# Reshaping an antibody's contacts with Thoeris ThsB

Our starting design was an antibody Fv set across a largely helical surface of its target, the Thoeris protein ThsB TIR-like domain-containing protein from Actinomycetes. The structures and binding effects are all computed estimates, and none has been checked by experiment.

Target sequence: MTYYSEEFFRRRAGSLTASAAASQLRTASKSATGSFDVFLSHSIRDARVILGVRDWLVAQNLRVYVDWIDDPELDRNAVSEATADRLRKRMQCSRRLIYATSRAARQSRWMPWELGYFDGLHDGERVAVMPLESPDSSAFVGEEYLGLYKLIEQVEADGRLRPYAVLPKGTRAEPLRSFIEGANEFVGLMTR

Starting design: VH: EVQLVQSGAEVKKPGESLKISCKGSGYTFTKFLIGWVRQMPGKGLEWMGFIKPRVGYTNYAPSFQGQVTISADKSISTAYLQWSSLKASDTAMYYCARLFFPGFNGRGISWGQGTLVTVSS VL: DIQMTQSPSSLSASVGDRVTITCRASQSIFDALAWYQQKPGKAPKLLIYAASNLQSGVPSRFSGSGSGTDFTLTISSLQPEDFATYYCQQLMSLTATFGQGTKVEIK

Backbone model:
């Protein structure tokens, strides 16, 4: 079992600059309507990586809301009621929350609030953390949450690496599709 | 009705072990965290740490890491706080609490009645 | 860890007075704050959750305000039964720290 990498998702952004990718995420976040399969929370600095994750999920026929809050607007000590109301509404209309993080990520002031709100609203069984590997050897941002929720990892199935939501302690997992749908199609894992 | 019932008061000597309990009822035990809070005589409330019983995940406040063990038996809806070797400075009231990180609509944080632990020569 | 600074540490007031107690977080906790009342020999009692929501069964003279780093508990007209120690707690991080408490004494 292995984590996905930032590079895997950055490649999906092609030749976009980080600034251009951030612009697309901001526009999508502000114009989002309806219900979602995934609320994508994150602490990733590189917008190309997050756009890559979103596009990878969309390619799997999932409706995705990306929590993209403009850095200048979300000054570290300022919290808008309108922003909070928008995030609450989007989480209420989302089936699952995935939190993407990496070793090169920055602290997210919203992530603990989003995790706590979604967990309280829907149940922690509907929450997964997606750690992304990078060349940096430092600890993951939000590492304390890695044992609290399911983890999105690559698991070998039928000779191929496929996305799974792995239960804490790593002994059982379900395909990502099963996690999103709530089908509870768990399998046992080899000794980890 | 949500209830957290703690085990009774304890009088112990330094060096003895102790395990106190907190039994939850009136809710789905595995959907919530159980936190532990210390209050030394005449002092304020101190967060010790928590367990998420469904997955067995524990987290300790830095000053309590390695000093106590938090555990749970979800089959009987009970959380535990445990010392391997008590000190006189462990004399305090100990509370358990059911919680989520942010508050949520219609359900507040609930507290156990407390367990007084007295450690004296 | 997020430190919670509560003030004042104690106060004396008369029945009918308006009392305010403040908490300041060392970093933004948005609205992830609870207020408790504790009387001698009793477990803490939840008054306010999510910074401003009154817990069921708590008198309307209690109110909470604030967001981000600065929070206030207000008792609009102090009653004799409000003699107690009051605590704030942040619930944003996994180490859910308390303020040091405010003892309210009634003259």

Numbering runs sequentially along each chain. Antibody residues carry VH or VL, and all others belong to the target.

At one end of the site, VL Phe30 and VL Met92 rested against Trp113, while VL Asp31 formed a salt bridge with Arg88. In the middle, VH Phe100 and VH Phe101 covered Gly120 and Gly116. VL Leu94 and VH Tyr57 lay along the stretch from Glu144 to Leu148, and VH Lys31 and VH Arg54 paired with Asp123 and Glu125.

Each variant was made from, and compared with, the best design up to that point, which we'll call the parent sequence.

## VL phenylalanine 30 to isoleucine

VL Phe30, in CDR-L1, lay against Val79 and Trp113. With isoleucine there, predicted affinity rose, and this variant became the parent sequence. VL Ile30 kept Trp113 and traded Val79 for Trp110. A compact, branched side chain probably fitted beside the two tryptophans more comfortably than a flat ring.

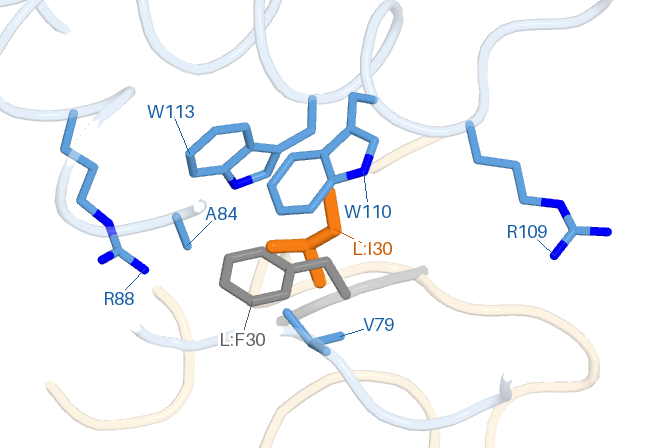
VL phenylalanine 30 to isoleucine near Val79, Trp110 and Trp113, with the old side chain gray, the new one orange and target residues blue. The close-ups each come from a single predicted structure, whose polar contacts are dashed; the description keeps to bonds found in a majority of the models.

## VH phenylalanine 104 to lysine and asparagine 105 to glycine; VL leucine 91 to tyrosine and methionine 92 to phenylalanine

VH Phe104, in CDR-H3, touched Gly116 and Tyr117, and VL Met92, in CDR-L3, touched Pro112 and Trp113. VH Asn105 and VL Leu91 had no lasting contact.

The variant was predicted to bind better, and all four swaps passed into the parent sequence. VH Lys104 formed a salt bridge with Asp123, lay against Gly120 and hydrogen-bonded to its backbone. VL Phe92 kept the methionine's partners, while VH Gly105 and VL Tyr91 found no steady ones. The antibody also shifted, losing the packing of VH Lys52 on Leu148, VH Arg54 on Glu125 and VH Phe100 on Gly120.

Lysine suits a site offering both an acid and a backbone carbonyl, and an aromatic ring suits proline and tryptophan. Either may have helped, but we can't divide the credit among the four swaps.

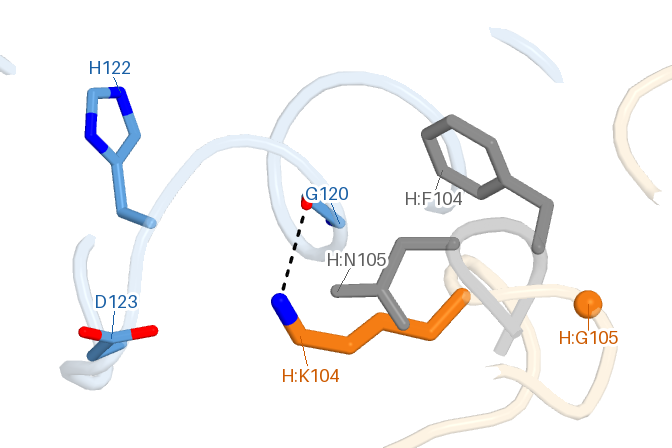
VH phenylalanine 104 to lysine and asparagine 105 to glycine near Gly120, His122 and Asp123, with the old binder laid onto the new pose.

## VH valine 55 to proline, glycine 103 to lysine and arginine 107 to valine; VL isoleucine 30 to leucine

VH Val55 rested on Pro168. VH Gly103 grazed Gly116 and Gly120, and VH Arg107 grazed Gly120. VL Ile30 by now touched Val79 as well as both tryptophans.

Predicted affinity fell sharply, and the variant was dropped. It had no reliable placement on the target, so there were no new contacts to read. Adding proline and removing glycine both restrict a backbone, which might have distorted the VH loops.

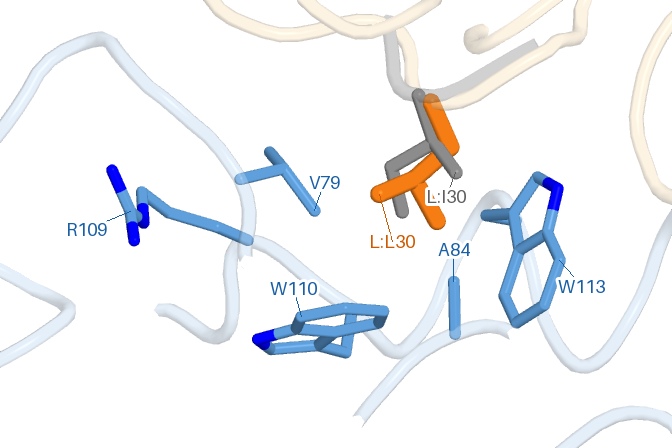
VL isoleucine 30 to leucine near Val79, Trp110 and Trp113, with the variant laid onto the earlier design's pose.

## VH lysine 104 to serine; VL serine 28 to tryptophan, isoleucine 30 to tyrosine and leucine 94 to lysine

VH Lys104 held Gly120 and Asp123, while VL Ser28 brushed Asn77 and Val79. VL Ile30 sat by the tryptophans, and VL Leu94 lay against Glu144, Tyr145 and Leu148.

This combination was predicted to bind much worse and was set aside. The model couldn't dock it with confidence. Serine cannot replace a salt bridge, and lysine brings charge to a largely hydrophobic contact, so several causes were plausible.

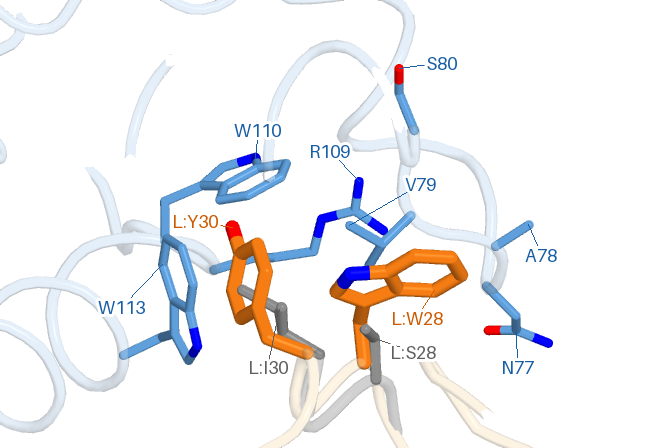
VL isoleucine 30 to tyrosine and serine 28 to tryptophan near Asn77, Val79 and Trp110, with the variant laid onto the earlier design's pose.

## VL serine 28 to threonine

VL Ser28 only skimmed the loop bearing Asn77 and Val79. Threonine left predicted affinity about level, so the serine stayed. VL Thr28 touched Asn77 and Arg109 and made a backbone hydrogen bond to Asn77. At the rim of an interface, such contacts may simply replace equally good ones with water.

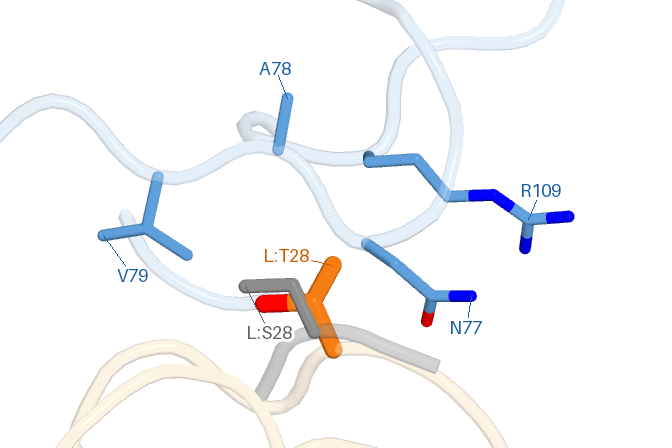
VL serine 28 to threonine beside Asn77, Val79 and Arg109.

## VH valine 55 to threonine

VH Val55, in CDR-H2, leaned on Pro168. The variant was predicted to bind about as well as the parent sequence and wasn't adopted. Threonine kept that contact and added a backbone hydrogen bond to Lys169. The two side chains have nearly the same shape, which may have mattered more here than polarity.

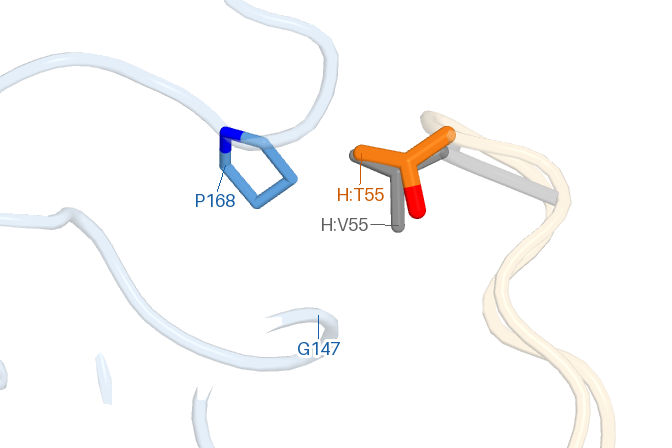
VH valine 55 to threonine near Gly147 and Pro168.

## VH phenylalanine 50 to proline, asparagine 59 to leucine and arginine 107 to tyrosine; VL isoleucine 30 to tryptophan

The three VH residues made only glancing contacts, VH Phe50 with Leu148, VH Asn59 with Glu144 and VH Arg107 with Gly120. VL Ile30 was nestled against Val79, Trp110 and Trp113.

Predicted affinity fell steeply, and the parent sequence stood. No trustworthy complex emerged. Proline could have disrupted the strand entering CDR-H2, or tryptophan could have overfilled the isoleucine's space.

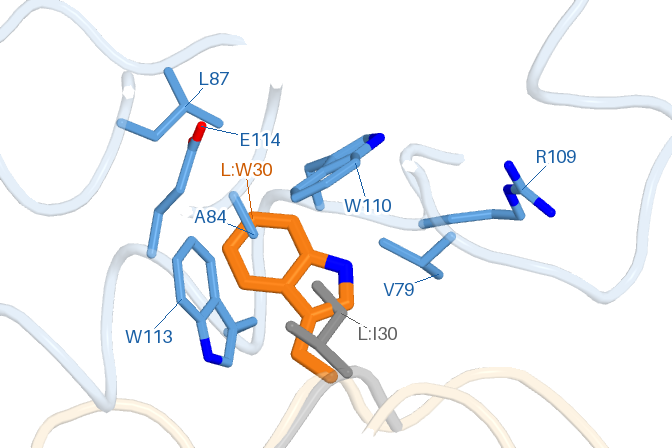
VL isoleucine 30 to tryptophan near Val79, Trp110 and Trp113, with the variant laid onto the earlier design's pose.

## VL serine 28 to isoleucine

Here VL Ser28, with its light touch on Asn77 and Val79, gave way to a hydrophobic residue. Predicted affinity was essentially unchanged, and serine was retained. VL Ile28 lay against Arg76 and Asn77. As with threonine, extra contact with this polar, probably exposed loop seemed to count for little.

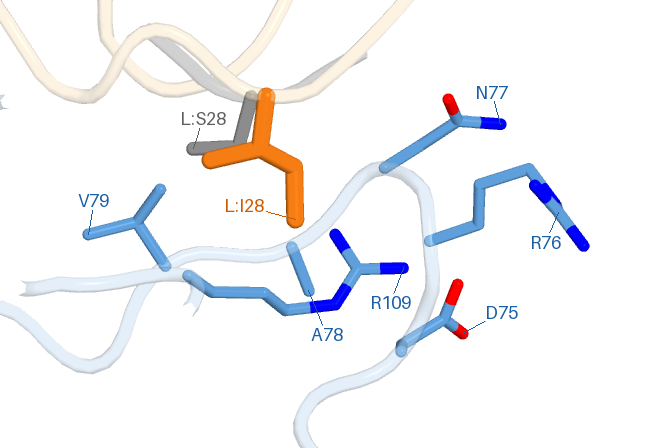
VL serine 28 to isoleucine beside Arg76, Asn77 and Val79.

## VH arginine 107 to serine

VH Arg107, in CDR-H3, scarcely reached Gly120. With this one swap, the antibody was predicted to bind far worse, so the arginine stayed. The variant had no dependable binding position, a loss that so faint a contact doesn't explain. Perhaps arginine supported the loop's shape or complemented the nearby acids. Its removal may also have hurt the variants carrying valine or tyrosine here.

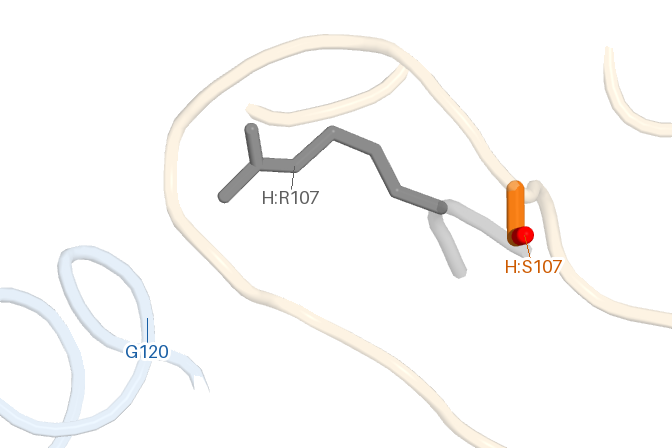
VH arginine 107 to serine near Gly120, with the variant laid onto the earlier design's pose.

## VH phenylalanine 50 to tryptophan

VH Phe50 just brushed Leu148. Enlarging its ring brought a large fall in predicted affinity, and the swap was discarded. VH Trp50 made no persistent contact with the target. The contacts leave the fall unexplained, though the phenylalanine may have braced neighboring loops in a way that required its particular shape.

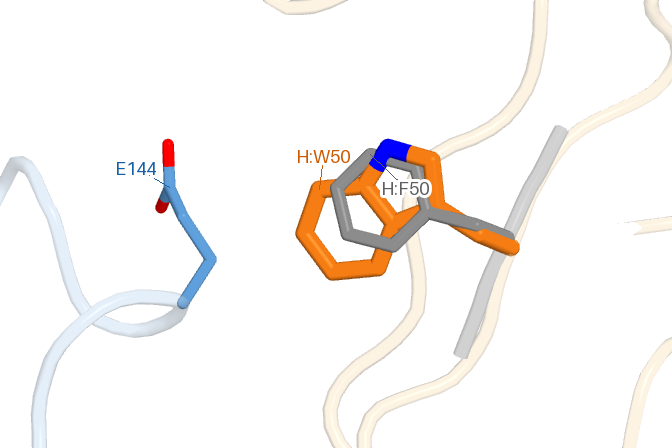
VH phenylalanine 50 to tryptophan near Glu144, with the old binder laid onto the new pose.

## VH glycine 56 to arginine and phenylalanine 101 to leucine; VL serine 28 to glutamate and leucine 94 to methionine

VH Gly56 had no regular partner, and VH Phe101 now rested on Asp119. VL Ser28 skimmed Asn77 and Val79, and VL Leu94 met Glu144, Tyr145 and Leu148.

The variant was predicted to bind much worse and went no further. Its position on the target was uncertain. Losing glycine might have strained the CDR-H2 turn, or methionine might have fitted less snugly than leucine, but no swap was isolated.

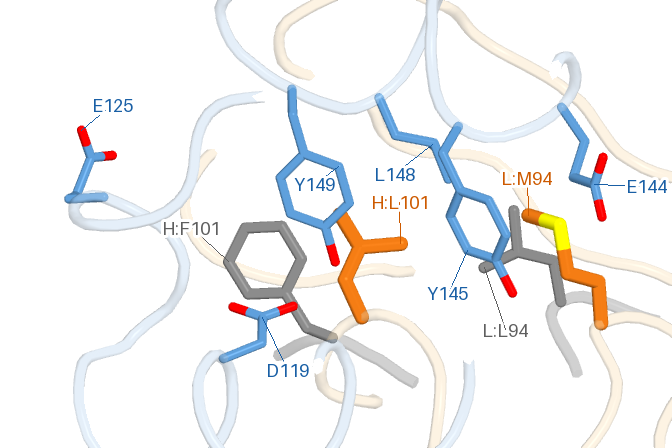
VH phenylalanine 101 to leucine and VL leucine 94 to methionine near Asp119, Glu144, Tyr145 and Leu148.

## VL leucine 94 to tryptophan

VL Leu94, in CDR-L3, sat against Glu144, Tyr145 and Leu148. Predicted affinity fell a long way with tryptophan, so leucine remained.

VL Trp94 kept Tyr145 and Leu148 and exchanged Glu144 for Leu115, and the antibody moved. VH Lys31 regained its salt bridge with Asp123, VH Lys52 its packing on Leu148, and VH Phe101 its contact with Gly116. However, the hydrogen bonds from VH Lys104 to the Gly120 backbone and from VL Asp31 to Trp113 disappeared. The bulky ring probably levered the antibody out of a better fit.

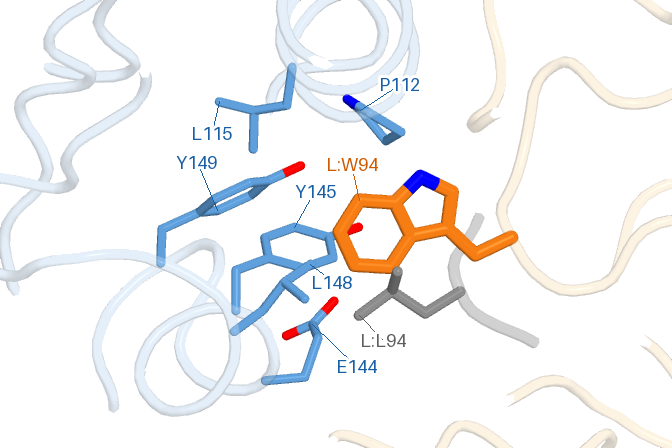
VL leucine 94 to tryptophan among Leu115, Glu144, Tyr145 and Leu148.

## VH phenylalanine 101 to histidine

VH Phe101 lay on Asp119. Histidine made little difference to predicted affinity and wasn't carried forward. VH His101 touched Asp119, Asp123 and Gly124 and hydrogen-bonded to the backbone of the latter two. A polar ring suits this acidic patch, but the cost of shedding water may have canceled the gain.

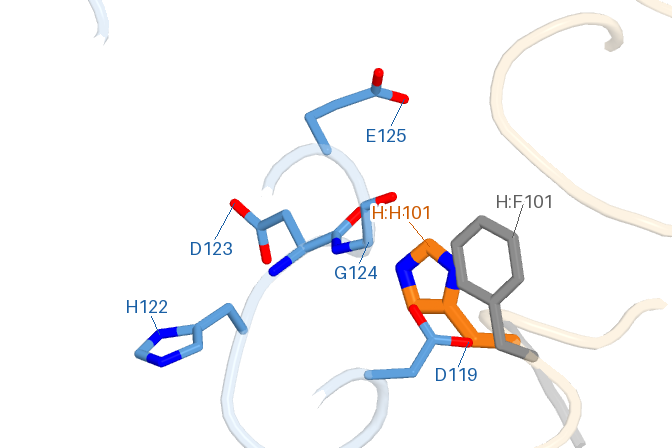
VH phenylalanine 101 to histidine beside Asp119, Asp123 and Gly124.

## VH phenylalanine 101 to histidine; VL isoleucine 30 to leucine, aspartate 31 to valine and phenylalanine 92 to glutamate

VH Phe101 touched Asp119, and the three VL residues surrounded Trp113. VL Ile30 and VL Phe92 pressed against it, while VL Asp31 hydrogen-bonded to it and paired with Arg88.

Together, the swaps were predicted to bind far worse and were rejected. No convincing arrangement was found. Since the histidine was neutral alone, suspicion fell on VL, where valine could make neither polar bond and glutamate put charge beside hydrophobic rings.

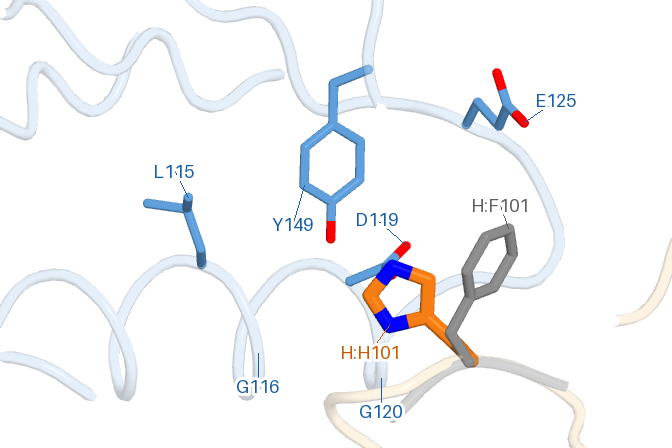
VH phenylalanine 101 to histidine near Gly116, Asp119 and Gly120, with the variant laid onto the earlier design's pose.

## VL isoleucine 30 to phenylalanine, alanine 32 to valine, phenylalanine 92 to leucine and leucine 94 to isoleucine

VL Ile30 and VL Phe92 flanked Trp113, which VL Ala32 grazed, and VL Leu94 reached Glu144, Tyr145 and Leu148. Predicted affinity fell heavily, and none of the swaps was kept.

The first three positions retained their partners, but VL Ile94 lost Leu148. The antibody shifted, bringing VH Lys52 and VH Phe101 onto Leu148 and VL Ser28 onto Val79, while VL Asp31 lost its hydrogen bond to Trp113. Every swap preserved hydrophobic character, so shape was the likely problem. Phenylalanine at VL position 30 had already compared poorly with isoleucine, though it needn't explain the whole fall.

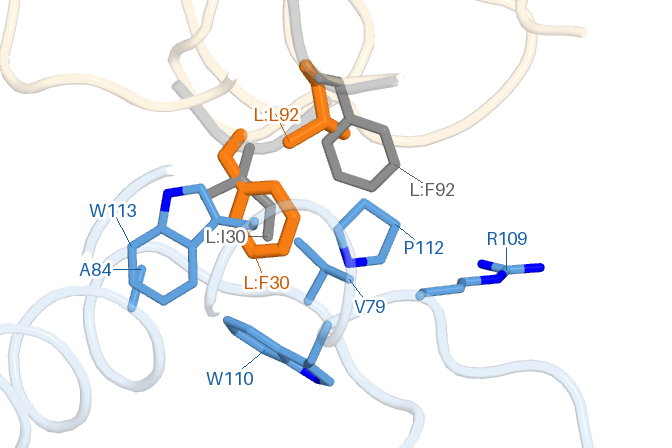
VL isoleucine 30 to phenylalanine and phenylalanine 92 to leucine around Trp110, Pro112 and Trp113.

## VL isoleucine 29 to asparagine, isoleucine 30 to methionine, aspartate 31 to tryptophan and phenylalanine 92 to isoleucine

All four old residues met Trp113, VL Ile29 only faintly, and VL Asp31 also held Arg88. The variant was predicted to bind much worse, leaving the parent sequence in place. It couldn't be positioned reliably. Tryptophan removed the charge facing Arg88, and asparagine may have loosened CDR-L1, whose residue at this position commonly anchors the loop.

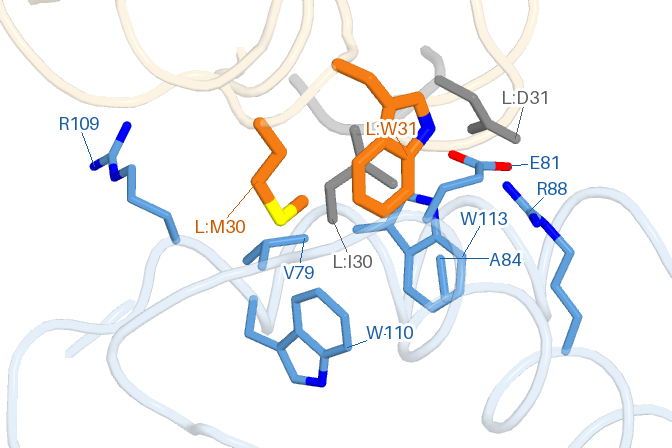
VL isoleucine 30 to methionine and aspartate 31 to tryptophan near Arg88, Trp110 and Trp113.

## VH asparagine 59 to tyrosine; VL serine 28 to tyrosine, phenylalanine 92 to aspartate and leucine 94 to aspartate

VH Asn59 brushed Glu144, and VL Ser28 brushed Asn77 and Val79. VL Phe92 covered Pro112 and Trp113, while VL Leu94 met Glu144, Tyr145 and Leu148.

Predicted affinity fell sharply, and the variant was abandoned. The model gave no credible binding geometry. The aspartates were plausible causes, since both replaced hydrophobic contacts with charge and one risked repelling Glu144.

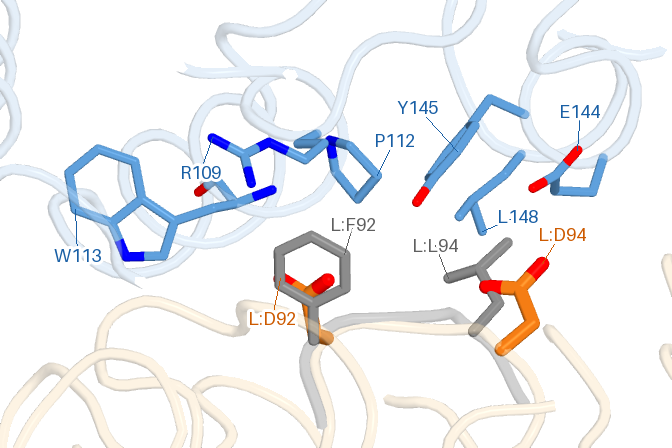
VL phenylalanine 92 to aspartate and leucine 94 to aspartate near Trp113, Glu144 and Tyr145, with the variant laid onto the earlier design's pose.

## The resulting design and what the predictions favored

The best design combined VL Ile30 with VH Lys104, VH Gly105, VL Tyr91 and VL Phe92. It was predicted to bind far better than the starting design, with a confidently modeled interface.

Final design: VH: EVQLVQSGAEVKKPGESLKISCKGSGYTFTKFLIGWVRQMPGKGLEWMGFIKPRVGYTNYAPSFQGQVTISADKSISTAYLQWSSLKASDTAMYYCARLFFPGKGGRGISWGQGTLVTVSS VL: DIQMTQSPSSLSASVGDRVTITCRASQSIIDALAWYQQKPGKAPKLLIYAASNLQSGVPSRFSGSGSGTDFTLTISSLQPEDFATYYCQQYFSLTATFGQGTKVEIK

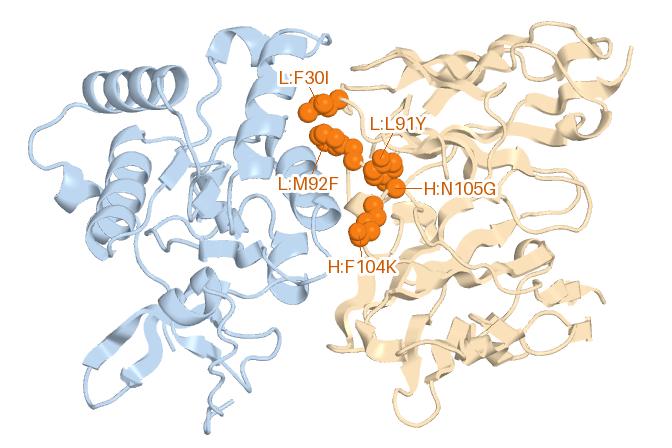
The whole final complex, with the target pale blue, the binder pale orange and side chains that differ from the start as orange spheres.

The predictions favored a close fit around Trp113, with a compact, branched hydrophobe at VL position 30 and an acid at VL position 31 to engage both Trp113 and Arg88. The best design also placed an aromatic ring at VL position 92 against Pro112 and Trp113, and a long positive side chain at VH position 104 against Gly120 and Asp123, although those two were never tested alone. Around Tyr145 and Leu148, a medium-sized hydrophobe was favored at VL position 94, while VH Tyr57 and VH Lys52 supplied hydrogen bonds to the backbone of Glu144 and Leu148.

VL position 28 and VH positions 55 and 101 tolerated modest swaps, but their added contacts brought no predicted gain. The predictions argued against tryptophan at VL position 94 or VH position 50 and, less directly, against charge at the hydrophobic VL contacts. They also favored keeping VH Phe50 and VH Arg107, even though both hardly touched the target.